Mutations in a minibinder against a nuclear transport factor 2 family protein

The target was a nuclear transport factor 2 family protein from Pseudomonadota, or possibly one domain of it. The site combined its N-terminal segment and helix with a neighboring exposed β-strand.

Target sequence: MSSEVSAVEKMLQVYFDGLYEGDTKKLGEAFHPASHLYAAAGDGKATDWPRGEWFKMVEGRPSGKAKGSARADRIVSIDFSGPTTAIAKVECQLPPRYFTDYLTLLKVDGRWQIISKTFHTVTKES

Starting minibinder, 66 residues: ETFPQILARLSRAFLADPRVRLEVIEGSGGFYLVMYRGGRPIRVYLITPAEARRARRRIRELRRMR

Predicted structure:
């Protein structure tokens, strides 16, 4: 496995673990300090959360791990544009919510990190 | 885009450009089909074990053409 592909996969695993565990230390390892999260809101507006605002939300609720939620994480694809820039499409879940994330990635100071998460959430009744 | 479409597209890129390499790798999340150019990864796709066997067979075929 290429060292760059392995490095990105390892970082994305930290993201998946942090999300499931509600662990903002792990999320801070994966997300760059300048990173933001975006989604289309139901009113025609865009959600725009600096990572710190998102961390407060994560810390303010029970984690998927604490709730024993079913876990399914997938790296669907990665598109590299050069040695420092990529986009990963990933899928993960915190039932009843199921996420598709487009994660834009930068390599800064030898580390791959998420600089933007743009995501779509499907909520399933079951 | 389906796996056959991805494999066909990457096969065409391989045949068109001598700097392109194709590889199937196994990572923590499963099997991946990877296209490299000039030693750097360009595209990575999650594939099933059956698709990995198909891709490995195609890569062997492609290498014989070069």

The binder's third strand paired with that exposed strand, making backbone hydrogen bonds to target Val76, Ile78 and Phe80, while a binder loop reached target Glu9 on the helix. All structures and changes in binding described here were computed, not measured. Each variant was made from the baseline, meaning the best design up to that point.

The first variant combined Y36E and R43V. Binder Tyr36, on the second strand, had rested against target Ser2, and Arg43, on the third, had formed a salt bridge with target Asp79. The complex was predicted to form about as readily, so the starting design remained the baseline. Glu36 lay against target Met1 and Val43 still touched Asp79, suggesting that the salt bridge was dispensable.

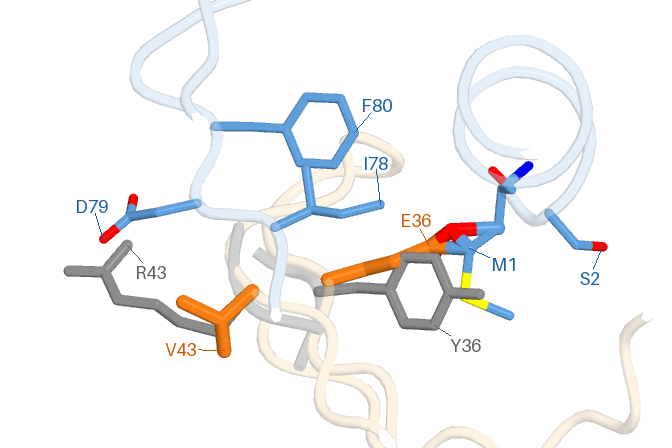
R43V and Y36E near target Met1, Ser2 and Asp79, with old side chains in gray, new ones in orange and target residues in blue. In every panel, a dashed line is a polar contact in that particular model; some don't hold up in repeat predictions, and the text doesn't count them.

Y45K and L46I changed neighbors on the third strand, where Tyr45 had grazed target Val76 and Ser77 and Leu46 had packed against target Arg74 and Val76. Predicted binding strength shrank, and the pair was dropped. The new residues made much the same contacts, which left the loss unexplained.

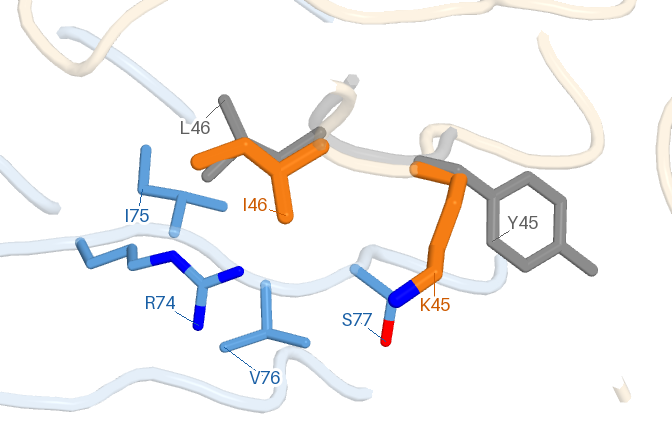
L46I and Y45K beside target Arg74, Val76 and Ser77.

G27Y and S28Y placed two aromatic rings where the first strand entered the loop. Gly27 had brushed target Glu9, and Ser28 had hydrogen-bonded to it through both backbone and side chain. This binder was expected to bind far less strongly and was set aside. It could not be placed reliably on the target, perhaps because the two rings together crowded the loop.

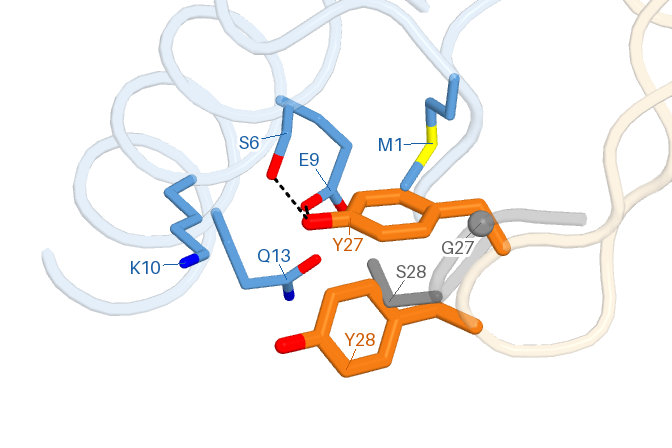
G27Y and S28Y near target Ser6, Glu9 and Gln13.

P41F and L46S altered both ends of the paired strand. Pro41 had nestled among target Glu4, Val5 and Phe80, and Leu46 had lain against target Arg74 and Val76. When the pair was modeled, the complex was greatly destabilized, and neither mutation was kept. No dependable binding arrangement emerged, so the contacts could not show which was responsible.

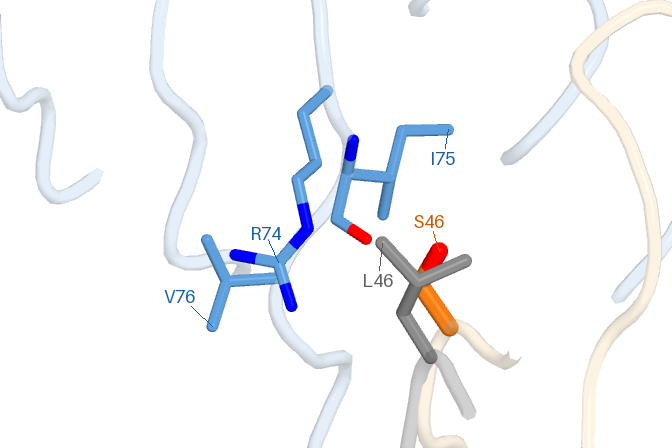
L46S beside target Arg74, Ile75 and Val76.

L46T alone replaced the same leucine, next to target Arg74 and Val76, with a small polar residue. The complex was predicted to form about as readily, and the baseline stood. Thr46 kept the backbone pairing and hydrogen-bonded to the backbone of target Ile75, while binder Tyr32 settled against target Glu9. These gains may have offset the lost packing.

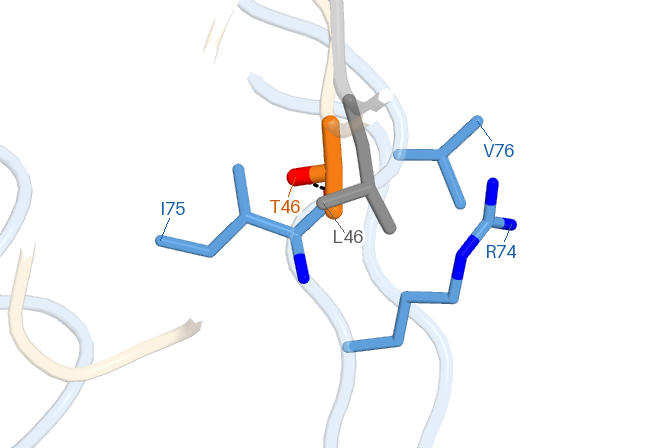
L46T beside target Arg74, Ile75 and Val76.

I42R and R43H changed the middle of the paired strand, where Ile42 had shared a backbone hydrogen bond with target Phe80 and Arg43 had bridged to target Asp79. Computed binding strength grew, and this variant became the baseline. Arg42 added a hydrogen bond to the Phe80 backbone and His43 hydrogen-bonded to Asp79, although binder Arg40 eased away from target Pro83. The new polar contacts may have secured the strand pairing, but their contributions were not separated here.

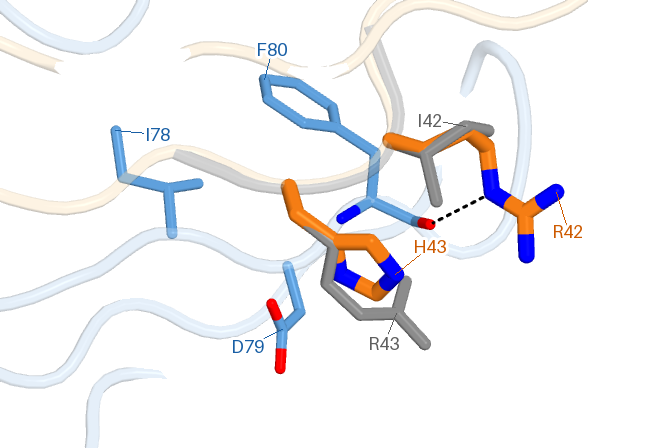
I42R and R43H opposite target Ile78, Asp79 and Phe80.

R40Y replaced a third-strand arginine that now only grazed target Pro83. The binder was expected to bind about as strongly, so Arg40 stayed. Tyr40 spread across target Glu4, Phe80, Gly82 and Pro83, but covering this extra surface apparently brought little net benefit.

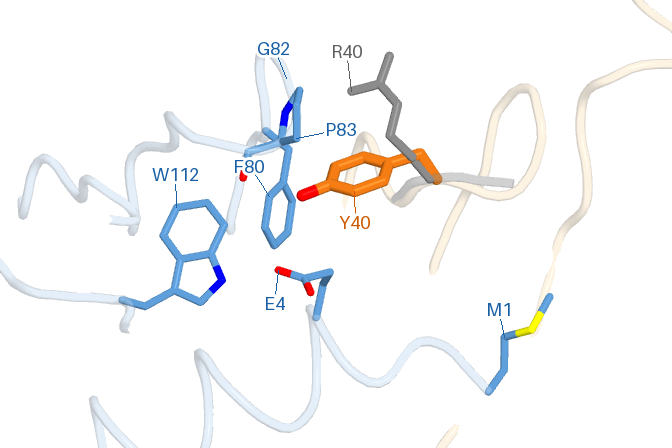
R40Y near target Glu4, Phe80, Gly82 and Pro83.

R40V and Y45H changed that same arginine near target Pro83 along with Tyr45, which in this baseline rested on target Ser77. The modeled complex was greatly destabilized, and the variant was discarded. Val40 made no lasting contact, and His45 only skimmed target Val76 and Ser77. Lost tyrosine packing may have contributed, though it hardly accounted for so large a drop.

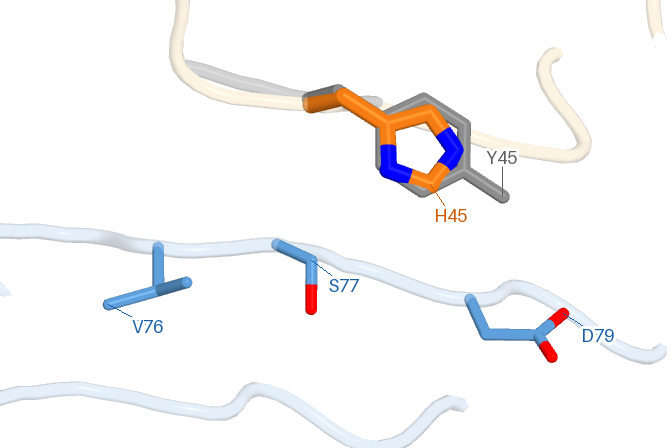
Y45H opposite target Val76, Ser77 and Asp79.

Y32R and Y36L removed two second-strand tyrosines. Tyr32 had lightly touched target Glu9 and Ile75, and Tyr36 had brushed target Met1 and Ser2. The complex was predicted to form far less readily, so both tyrosines stayed. Arg32 made a salt bridge with Glu9, but binder Ser28 and Gly29 lost their hydrogen bonds to that residue, and Leu36 had no consistent partner. The arginine may have competed with the loop for the same carboxylate.

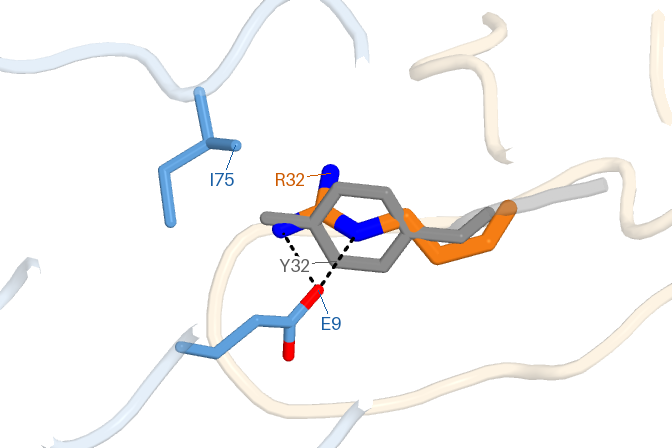
Y32R near target Glu9 and Ile75.

P41R and L46T replaced the proline tucked among target Glu4, Val5 and Phe80 and the leucine beside target Arg74 and Val76. Predicted binding strength shrank sharply, and the baseline was retained. The variant had no reliable position on the target. Since L46T alone had been tolerated in the starting design, P41R was the likelier cause. Both variants with a large residue at position 41 had fared badly, suggesting limited room there.

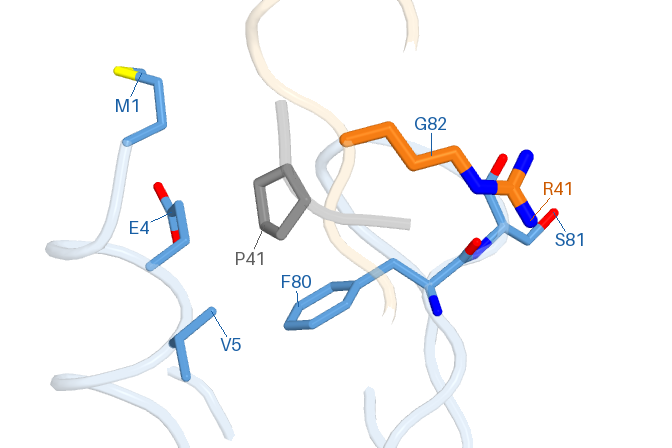
P41R, laid onto the baseline's pose, near target Glu4, Val5 and Phe80.

Y32L alone removed the ring that had grazed target Glu9 and Ile75. The binder was expected to bind less strongly, and the mutation was not kept. Leu32 made only glancing contact with target Val5 and Glu9, and binder Gly29 lost its hydrogen bond to Glu9. That bond had also disappeared in the Y32R variant, so Tyr32 may have helped position the loop.

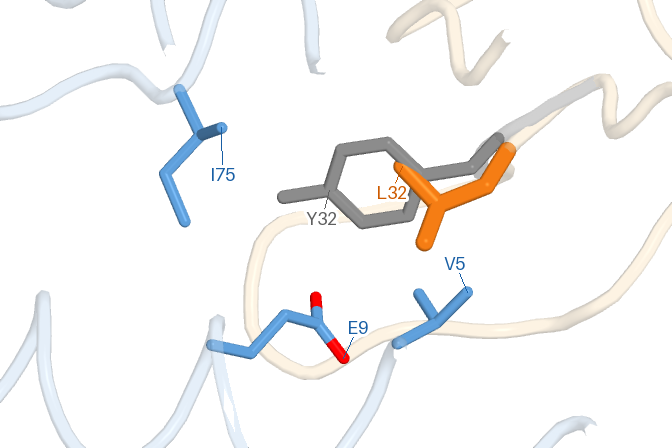
Y32L near target Val5, Glu9 and Ile75.

R21E and G27L changed the first strand, where Arg21 had made no lasting contact and Gly27 had brushed target Glu9. When they were modeled, the complex was stabilized, and both entered the baseline. Leu27 packed against target Ser6 and Glu9, while Glu21 just reached target Met1. Binder Ile25 and Tyr32 gained packing with target Val5 and Ile75, respectively, though binder Ser28 lost its backbone bond to Glu9. Fuller coverage of the helix was a plausible reason, but neither mutation was tested alone.

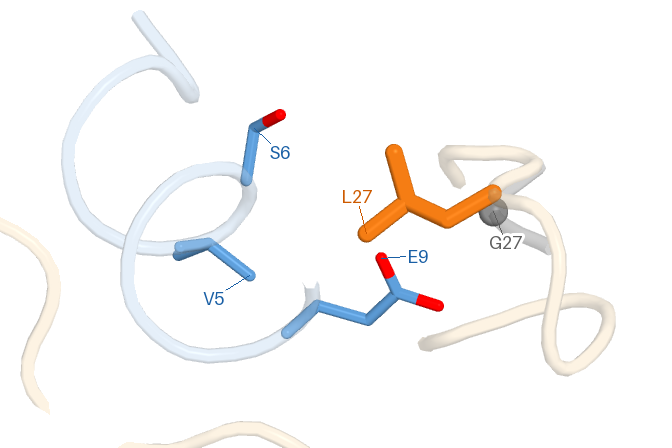
G27L beside target Val5, Ser6 and Glu9.

G30K added a long, positively charged side chain at the start of the second strand, where glycine had had no regular target partner. The complex was predicted to form more readily, and the mutation was carried forward. Lys30 hydrogen-bonded to the backbone of target Asp73, while binder Gly29 lost its bond to target Glu9 and binder Arg42 its extra bond to target Phe80. The gain may have come from the new contact or from replacing a flexible glycine.

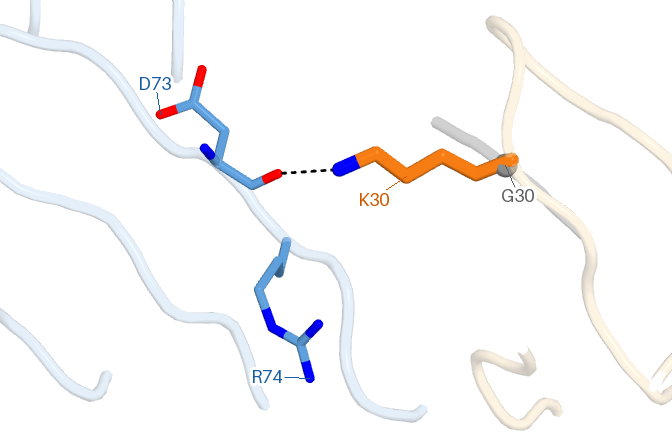
G30K near target Asp73 and Arg74.

L27N put a polar residue of similar size in place of the leucine, which by now lay across target Val5, Ser6 and Glu9. Computed binding strength shrank greatly, so Leu27 stayed. Asn27 touched and hydrogen-bonded to Glu9 but no longer covered Val5 or Ser6, and binder Tyr32 lost its packing with target Ile75. This face of the helix seemed to favor nonpolar contact over another hydrogen bond.

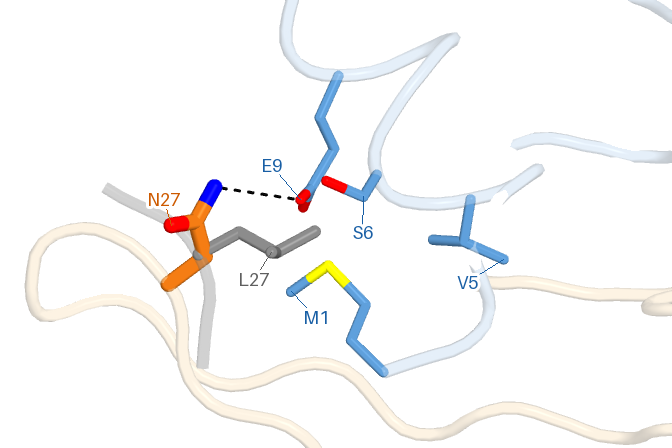
L27N beside target Val5, Ser6 and Glu9.

P4A and L10F changed the binder's first helix, where neither Pro4 nor Leu10 had been in steady contact with the target. The variant was expected to bind about as strongly and was not adopted. Binder Arg42 regained its extra bond to target Phe80, but neither new residue engaged the target, which probably explained the lack of effect.

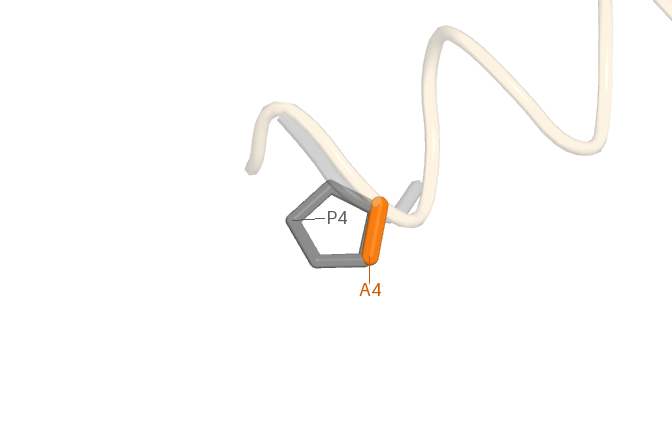
P4A on the binder, with no target residue close enough to be drawn.

R42H and L46W introduced rings into the paired strand. Arg42 had shared a backbone bond with target Phe80, and Leu46 had fitted against target Arg74, Ile75 and Val76. The modeled complex was destabilized, and the pair was dropped. Both backbone bonds survived, but Trp46 lacked the Ile75 contact. The bulky indole may have fitted less well, although an effect of His42 could not be excluded.

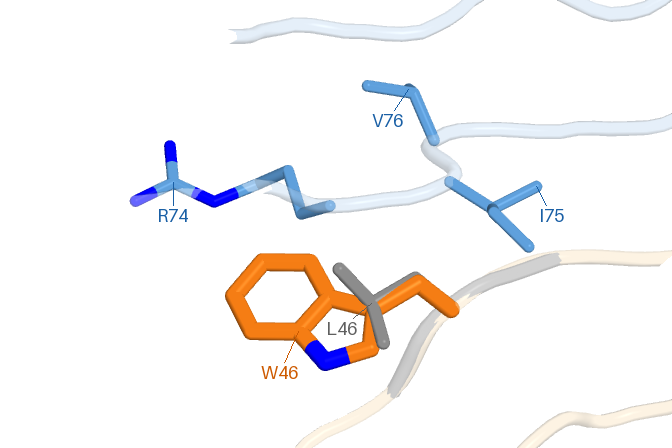
L46W beside target Arg74, Ile75 and Val76.

R42I restored the original isoleucine where arginine had paired with the backbone of target Phe80. The complex was predicted to form about as readily, and the baseline kept Arg42. Ile42 made the same backbone bond, so this side chain appeared to matter little. That pointed to His43 as the likelier source of the earlier gain from I42R and R43H, although the baseline had changed since.

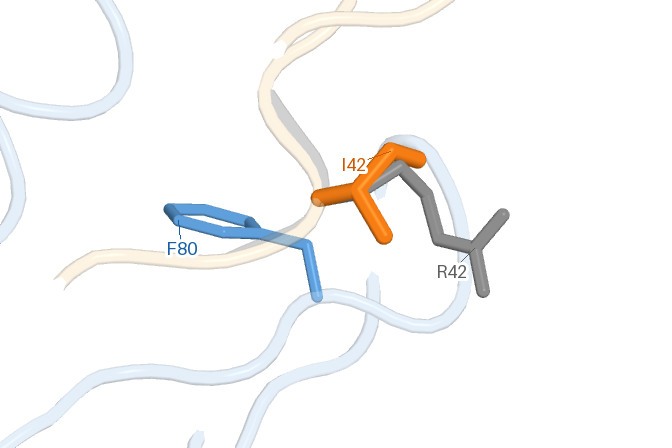
R42I opposite target Phe80.

K30S and R40E removed two positive charges. Lys30 had bonded to the backbone of target Asp73, while Arg40 no longer had a steady partner. Predicted binding strength persisted, and the baseline was unchanged. Neither new residue held a target contact. Unless Glu40 compensated, the Asp73 bond was dispensable, and G30K may have helped mainly by replacing glycine.

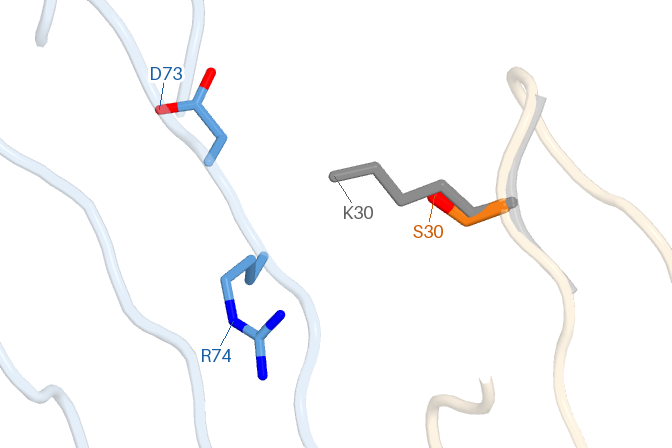
K30S near target Asp73 and Arg74.

Y45R and L46R placed arginines where Tyr45 had rested on target Ser77 and Leu46 had covered target Arg74, Ile75 and Val76. This binder was expected to bind less strongly and was set aside. Arg45 only grazed Val76 and Ser77. Arg46 kept its Val76 contacts but came close to Arg74, and binder Lys30 lost its bond to target Asp73. Charge repulsion and reduced packing were both plausible causes.

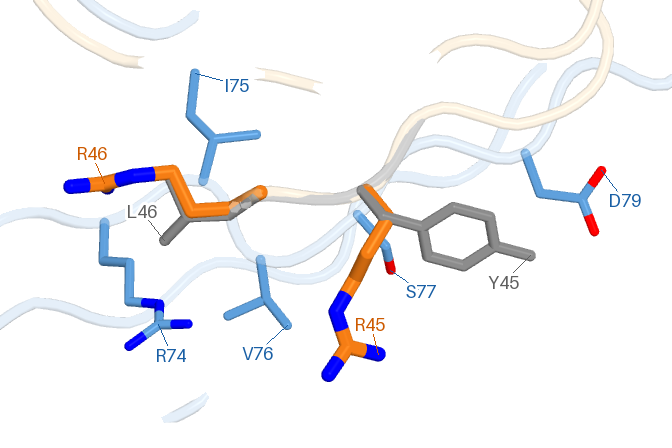
L46R and Y45R beside target Arg74, Ile75, Val76 and Ser77.

The best design overall carried R21E, G27L, G30K, I42R and R43H. Its interface was modeled with confidence, and its predicted binding was far better than that of the starting design.

Final sequence: ETFPQILARLSRAFLADPRVELEVIELSGKFYLVMYRGGRPRHVYLITPAEARRARRRIRELRRMR

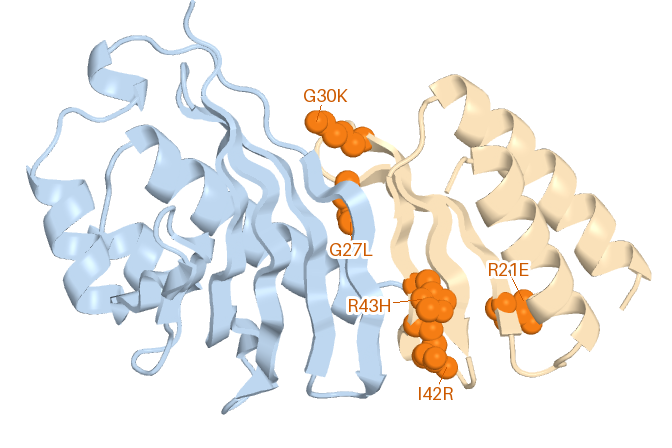
The final complex, with the target in pale blue, the binder in pale orange and side chains that differ from the start as orange spheres.

Taken together, the predictions favored a binder that paired with the target's exposed strand while covering the adjacent helix. Binder positions 42, 44 and 46 supplied the backbone bonds, with either arginine or isoleucine serving at 42. The favored side chains were a compact proline at 41, a hydrogen-bonding histidine at 43 facing target Asp79, tyrosine at 45 over target Ser77, and leucine at 46, where threonine was also tolerated. Binder Val44 and Ile25, never varied, packed against target Val5. Along the helix, the predictions favored a nonpolar leucine at 27, a serine at 28 bonded to target Glu9, and tyrosine at 32. Lysine or serine appeared to serve at 30, while position 40 accepted varied chemistry.

The clearest mutations to avoid were asparagine at 27 and leucine at 32, each tested alone. Paired mutations also argued against large residues at 41, adjacent tyrosines at 27 and 28, replacing Tyr45, and bulk or positive charge at 46 beside target Arg74. A new hydrogen bond or salt bridge to target Glu9 did not improve predicted binding when it came at the expense of existing contacts.